User: The starting design is a 72-residue minibinder against a DUF1934 domain-containing protein from Eubacteriales.

Starting design: MTEEERAKIAVHLLRKYLKEYKKAKKEKKKREKKGKKPDKELNKKIRRLEKAMAKRPRFLLRHGYPGFGPGQ

Target: MEQQVLLTIVSSQRFMSEEAEETKLVTEGIMQLTDERIEISYAETELTGLVGTRTSFCIEKDRVSLKRSGSVESVMTFMPGHEDHSLYDMGFGALMITIRTERIACDIGHNGGTLQVAYGIVIEDETAGFIEYRIDVKVK

Folding the sequences together gives this model.
Amino acid sequence: MEQQVLLTIVSSQRFMSEEAEETKLVTEGIMQLTDERIEISYAETELTGLVGTRTSFCIEKDRVSLKRSGSVESVMTFMPGHEDHSLYDMGFGALMITIRTERIACDIGHNGGTLQVAYGIVIEDETAGFIEYRIDVKVK
Amino acid sequence: MTEEERAKIAVHLLRKYLKEYKKAKKEKKKREKKGKKPDKELNKKIRRLEKAMAKRPRFLLRHGYPGFGPGQ
């Protein structure tokens, strides 16, 4: 079953020893629920620099996968107790990024809800930041 | 300058500063193990590197580049 939704995405980002900064994105999207998973997706815009890319979150029992498809192709996996390693290659150098998920909380159902994910970012073996994001889903 | 060129520069600078940061942290740890006093100039260098490095991941996140969380 596919539903039109309004997504409010709030992210708090702290890098190194600097003060946390907060960002907010409000966008329309699509939600699909099954017994086993929740999939939420939206189209990226010129504002984010990712025109032609669709971003999706696949929420399962013990993990969240963030996928980007189109102009950009990528997958990030959030799972507590697991390190997700990504090699980010720009053609003249590569950057190893590791995700260490601290917490996932989800209460999304047919009437909407909230997903929260908190994780650390390690860049080239140095703990570089900590990020918390919350996605509020409102069924239209 | 194109967004791709800006991203390449940001990654280059991040790697450069991270390399310098690792070196400075190693020196600080070495001094602590030898029981030496904190080096004020080394600590200032570390703080400047932390500030400089923090700007690059924020840029990448704001522009939704792969390998980082949800877009801004």

How does the binder sit?

Model: Every structure and ranking here comes from prediction rather than measurement. The binder uses two helices and a tail loop. On helix 1, K8 rests on target F92, V11 on target M90 and L95, and L14 and L18 on target I123, while R15 and K25 form salt bridges with target E124 and E126. Helix 2 covers target F15 and M16, with R47 and R58 pairing with target E18 and E21. The tail lies against the target's strands, setting F68 on target I97 and I121, and P70 among target I9, F57, L66 and Y133. This is the template until another design outranks it.

User: What does A54→K/P66→I do?

Model: The design ranks lower. In the template, A54 on helix 2 sits against target F15, M16 and E18, and P66 in the tail meets target S74 and Y88. The edits add a long charged side chain and remove a rigid ring, but no reliable pose emerges to show which matters.

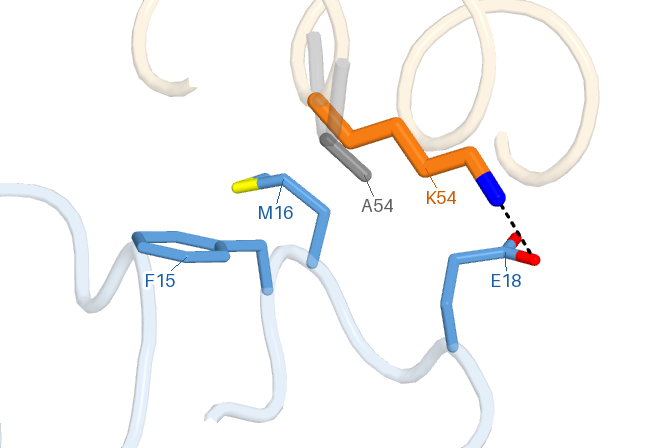
Binder edit A54→K, with the old side chain gray, the new one orange, and target F15, M16 and E18 blue. These views use one predicted model apiece and draw its polar contacts as dashes; the text goes by what most predictions agree on, which may be fewer bonds.

User: And R47→H/H63→V/G71→V?

Model: Computed binding is about unchanged, so the template stays. Histidine gives up the R47 salt bridge to target E18, and binder position 63 makes little contact either way. V71 gains packing on target I9 and S11, while the tail's backbone hydrogen bonds rearrange. The gains and losses may cancel.

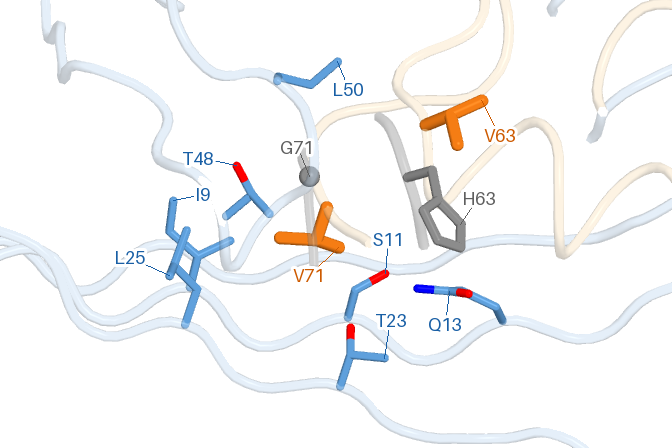
G71→V/H63→V, with target I9, S11, T48 and L50.

User: How about K8→W/F68→W?

Model: The calculation strongly disfavors it. Tryptophans replace the lysine against target F92 and the phenylalanine against target I97 and I121. Either double ring may be too bulky, though the binder's placement is too uncertain to tell.

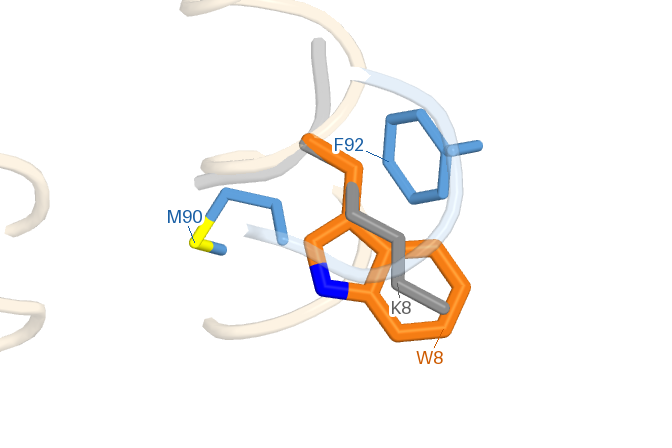
K8→W laid onto the template's pose, beside target M90 and F92.

User: What happens with K51→Y/A54→F/G69→R?

Model: It ranks far lower. Binder K51 and A54 normally touch target E18, and the G69 backbone hydrogen-bonds to target R68 and Y119. The new contacts are unresolved, but arginine could crowd the tail and repel target R68.

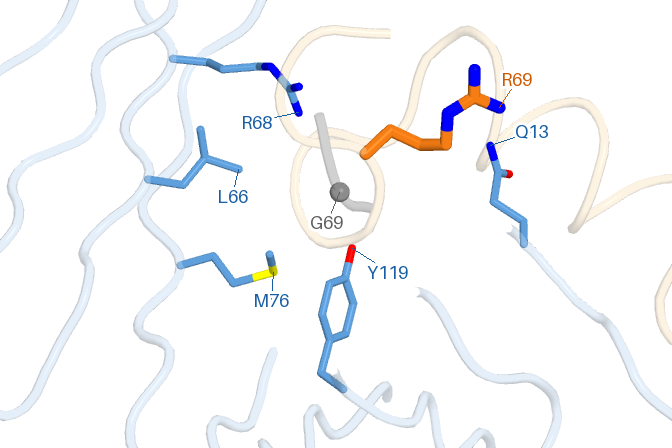
G69→R near target Q13, R68 and Y119.

User: And E50→R/H63→N/G69→F?

Model: Computed binding goes down. Template E50 lies on target M16 and hydrogen-bonds to target S17, whereas H63 only grazes target L50. Losing that bond or the flexibility of binder G69 could hurt, but there is no dependable pose to check.

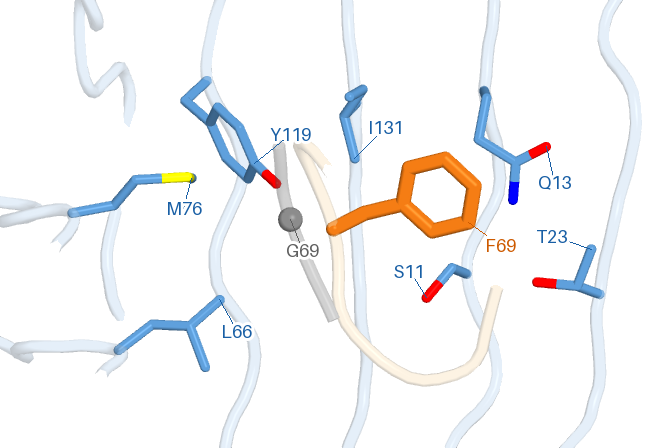
G69→F among target L66, M76, Y119 and I131.

User: Where does K8→R/Y65→E/Q72→N land?

Model: It ranks lower than the template. Binder position 8 keeps its charge, and Q72 has little contact to lose. That makes Y65 a suspect, since glutamate cannot replace its ring against target Y88, though the new arrangement is uncertain.

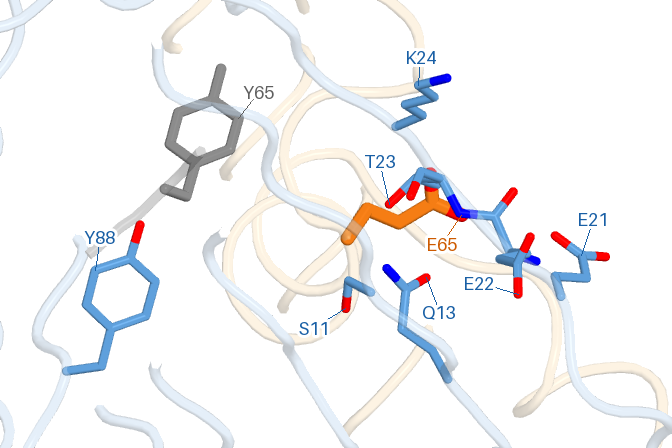
Y65→E overlaid on the template's pose, with target Q13, T23 and Y88.

User: What about K8→L/R47→F/A54→I?

Model: Computed binding drops sharply. These hydrophobic edits remove the charge that pairs with target E18, put a branched side chain by target F15 and M16, and change the partner of target F92. Without a settled pose, their effects cannot be separated.

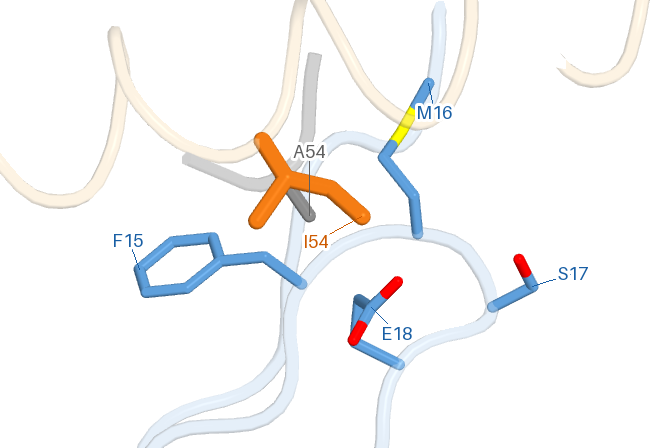
A54→I beside target F15, M16, S17 and E18.

User: How does K25→S/R58→Y/H63→F fare?

Model: It is heavily disfavored by the calculation. Binder K25 and R58 form salt bridges with target E126 and E21, which neither serine nor tyrosine can make. The new interface is unclear, but less positive charge plausibly suits this acidic surface poorly.

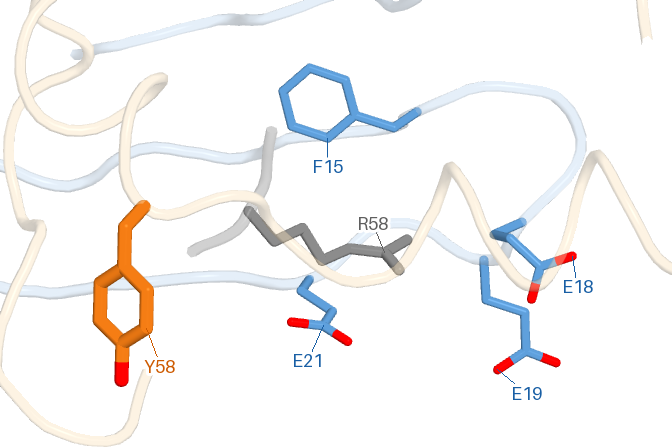
R58→Y on the template's pose, near target F15, E18 and E21.

User: And K8→L/R62→Y?

Model: This design ranks much lower. In the template, K8 leans on target F92 and R62 just brushes target T48. Such modest contacts do not explain so large a drop, and the variant has no trustworthy pose.

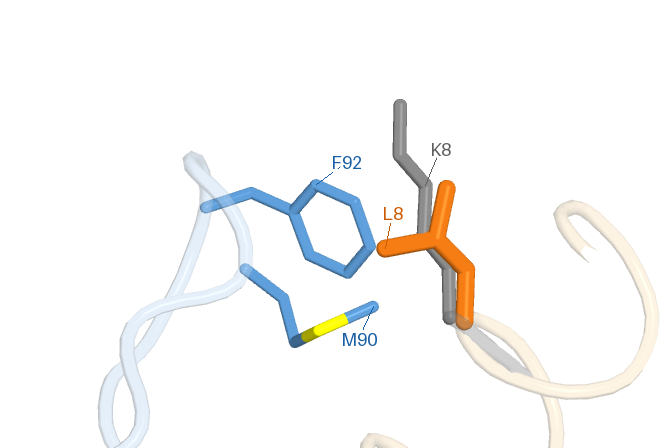
K8→L placed on the template's pose, with target M90 and F92.

User: What comes of L14→K/R15→K?

Model: Computed binding falls steeply. Binder L14 covers target I123, and R15 both pairs with target E124 and hydrogen-bonds to the backbone of target A94. Neither lysine is reliably placed, but one may bring charge onto a nonpolar patch, and the other lacks arginine's broad hydrogen-bonding group.

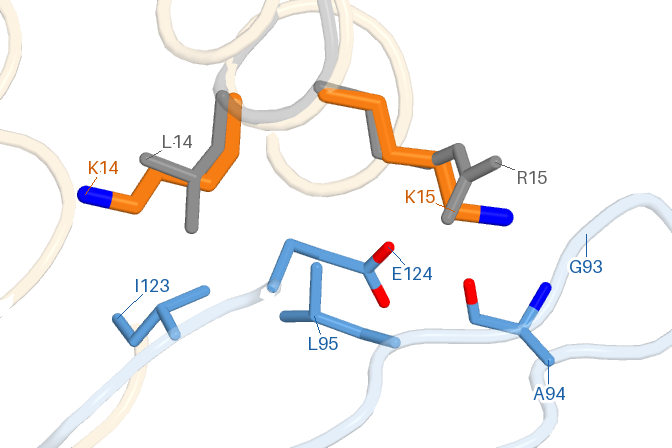
L14→K/R15→K on the template's pose, with target A94, I123 and E124.

User: What about R15→P/F68→Y?

Model: It ranks far below the template. Proline cannot make arginine's links to target A94 and E124, and it tends to break helices. Tyrosine adds a hydroxyl near target I97 and I121. Proline seems the likelier cause, although no firm pose supports that inference.

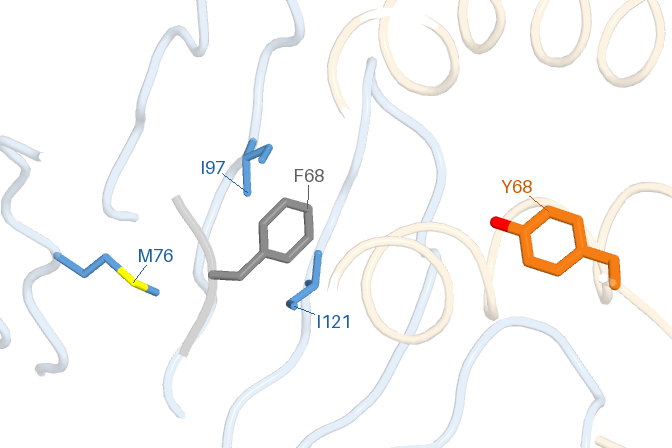
F68→Y overlaid on the template's pose, with target M76, I97 and I121.

User: And K22→N/R58→K/P70→W?

Model: The calculation disfavors this by a wide margin. Template K22 hydrogen-bonds to the backbone of target E124, R58 pairs with target E21, and P70 nestles against target F57 and Y133. Shorter side chains may not reach and tryptophan may not fit, but the geometry is unresolved.

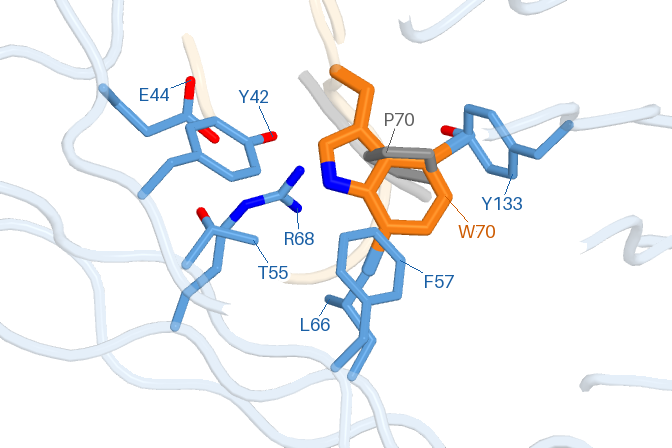
P70→W among target Y42, F57, L66 and Y133.

User: How does L18→Y/E50→H/G64→E compare?

Model: It ranks much lower. Binder L18 normally lies across target I123, E124 and E126, E50 bonds to target S17, and G64 hardly meets the target. The binder cannot be placed with confidence; added bulk on helix 1 or a less flexible tail could contribute.

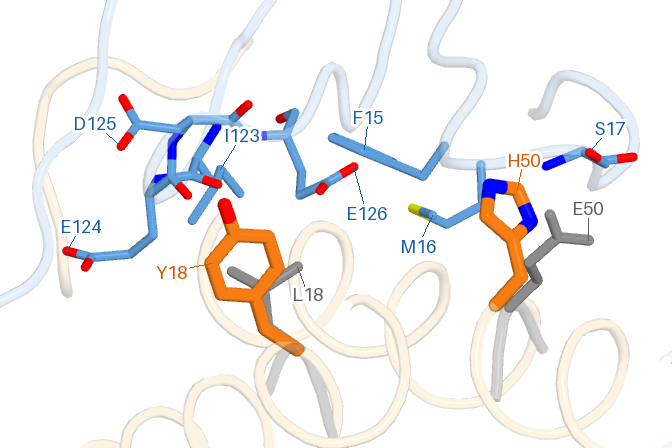
L18→Y/E50→H on the template's pose, with target M16, S17, I123 and E126.

User: What does V11→L/L14→E do?

Model: Computed binding goes down a long way. The original residues cover target M90, L95 and I123. Leucine stays hydrophobic, whereas glutamate would put negative charge by target I123 and its acidic neighbor E124. That mismatch is plausible, though no clear pose shows it.

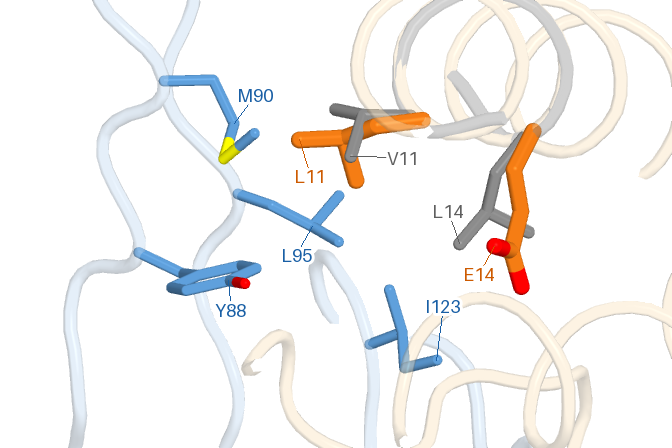
V11→L/L14→E laid onto the template's pose, with target M90, L95 and I123.

User: And R15→E/K22→E/R58→M?

Model: It is strongly disfavored by the calculation. Both binder residues that bond to target E124 become acidic, and methionine cannot form the salt bridge to target E21. The resulting contacts are uncertain, but charge repulsion is a reasonable inference.

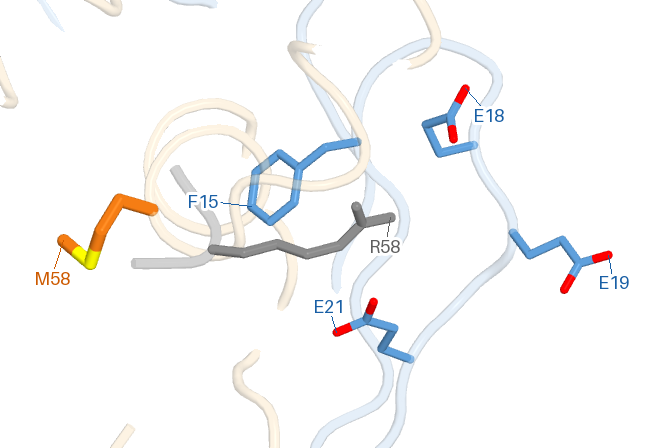
R58→M on the template's pose, beside target F15, E18 and E21.

User: What about L18→V/K22→Y/R62→E?

Model: The design ranks far lower. Valine has less reach than leucine toward target I123, tyrosine replaces the lysine beside target E124 and E126, and glutamate reverses a peripheral charge. With no convincing pose, any of these could be responsible.

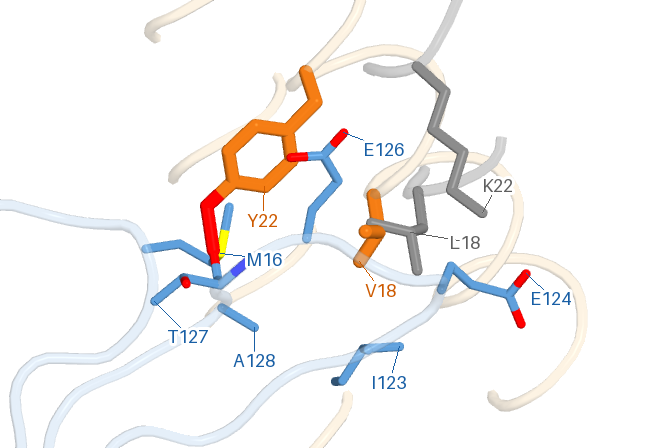
L18→V/K22→Y near target I123, E124 and E126.

User: How does V11→Y/P66→I fare?

Model: It ranks far higher and becomes the template, carrying both edits forward. Where valine touches only target M90 and L95, Y11 also covers target F92, G93 and A94 and hydrogen-bonds to the A94 backbone. I66 keeps the contact with target Y88 and trades target S74 for hydrophobic I97.

Elsewhere, binder E4 and A7 reach target F92, and binder P57 reaches target I123. Binder L14, R47 and Y65 lose their respective links to target I123, E18 and Y88. Tyrosine seems to suit this target loop, offering both a broad ring and a polar tip, but neither edit appears alone, so the credit belongs to the pair.

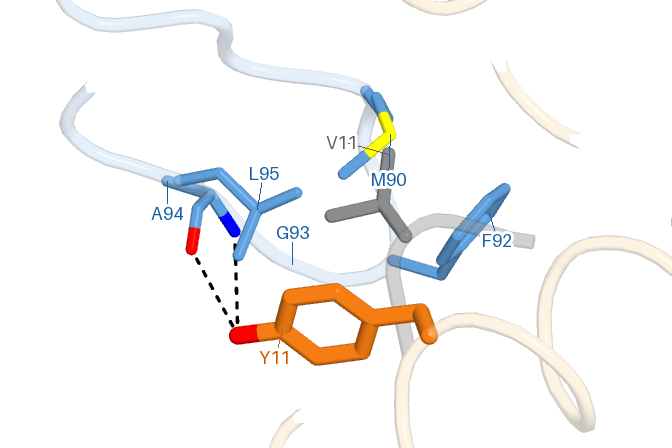
V11→Y against target M90, F92, G93, A94 and L95.

User: What does I9→K/F68→Y/P70→L do to that template?

Model: Computed binding goes down, and the edits are not kept. Binder position 9 has no lasting target contact either way. Y68 holds target I97 and I121 but shifts from target F15 and I131 toward M76 and I99. Binder P70 touches target I9, F57, L66, Y133 and I135, while leucine retains only I9. Binder G67 also loses its backbone hydrogen bond to target Y88, although R47 regains its salt bridge to target E18. A less well seated tail may explain the decline.

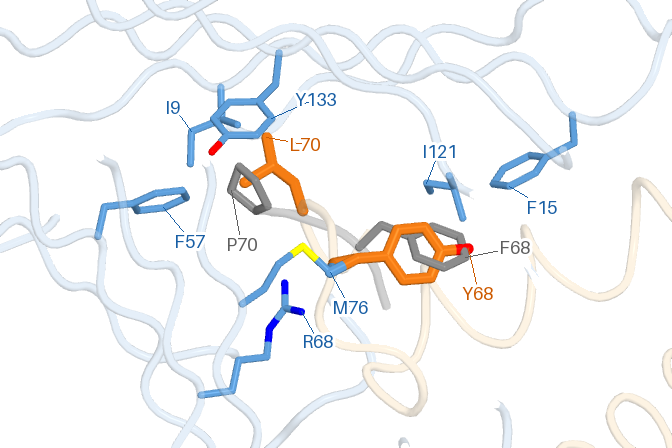
F68→Y/P70→L, with target I9, F57, M76, I121 and Y133.

User: And A54→K/P57→I/F68→Y?

Model: The calculation favors it, and it becomes the template. K54 keeps alanine's contact with target F15, gives up target M16, and forms salt bridges with target E18 and E21. I57 touches target F15 and I123 as proline does, and may suit the helix better. Y68 retains target I97, I121 and I131 and the backbone hydrogen bond to target Y119.

Binder G71 gains a backbone hydrogen bond to target T23, while binder K25, K51 and R58 lose their respective links to target E126, E18 and F15. Both A54→K and F68→Y also occur in lower-ranked designs, so their value may depend on the surrounding edits.

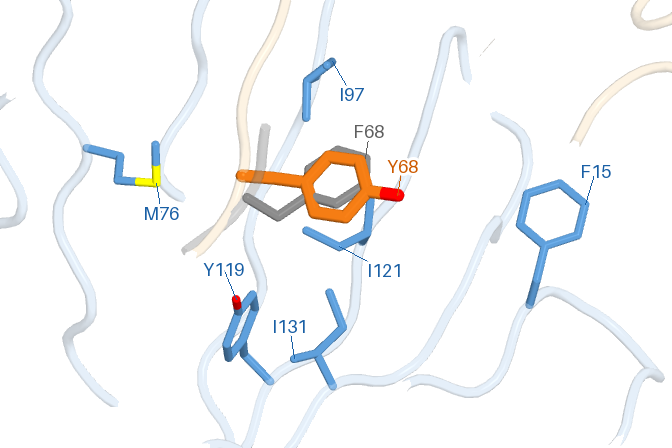
F68→Y among target I97, Y119, I121 and I131.

User: Which design ranks highest overall?

Model: The one carrying V11→Y/A54→K/P57→I/P66→I/F68→Y ranks far above the start and has a confidently predicted interface.

Its sequence is: MTEEERAKIAYHLLRKYLKEYKKAKKEKKKREKKGKKPDKELNKKIRRLEKAMKKRIRFLLRHGYIGYGPGQ

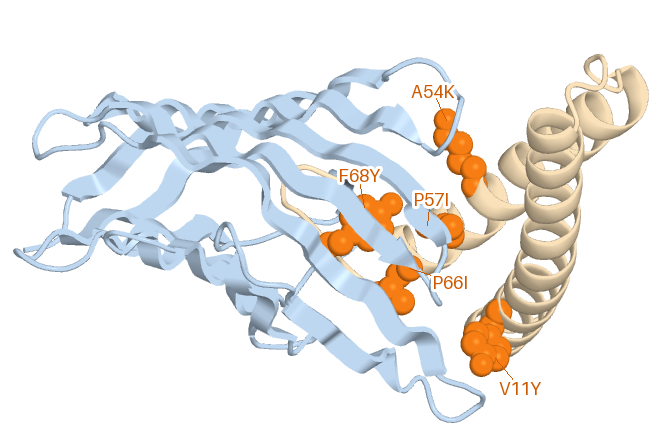
The whole final complex, with the target pale blue, the binder pale orange, and side chains that differ from the start as orange spheres.

User: What does this target want from a binder?

Model: On helix 1, the predictions favor tyrosine at 11 against target M90 through L95, leucines at 14 and 18, and arginine at 15 to link target A94 and E124. On helix 2, they favor positive side chains at 54 and 58 facing target E18 and E21, and a hydrophobic one at 57 against target F15 and I123. In the tail, they favor isoleucine at 66 on target Y88 and I97, a single aromatic ring at 68, glycine at 69, and proline at 70 against target I9, F57 and Y133.

The predictions disfavor designs with charge at binder position 14, proline at 15, acids facing target E124, tryptophan at 68, or larger residues at 69 and 70. Because the edits come in groups, each preference is an inference from those combinations.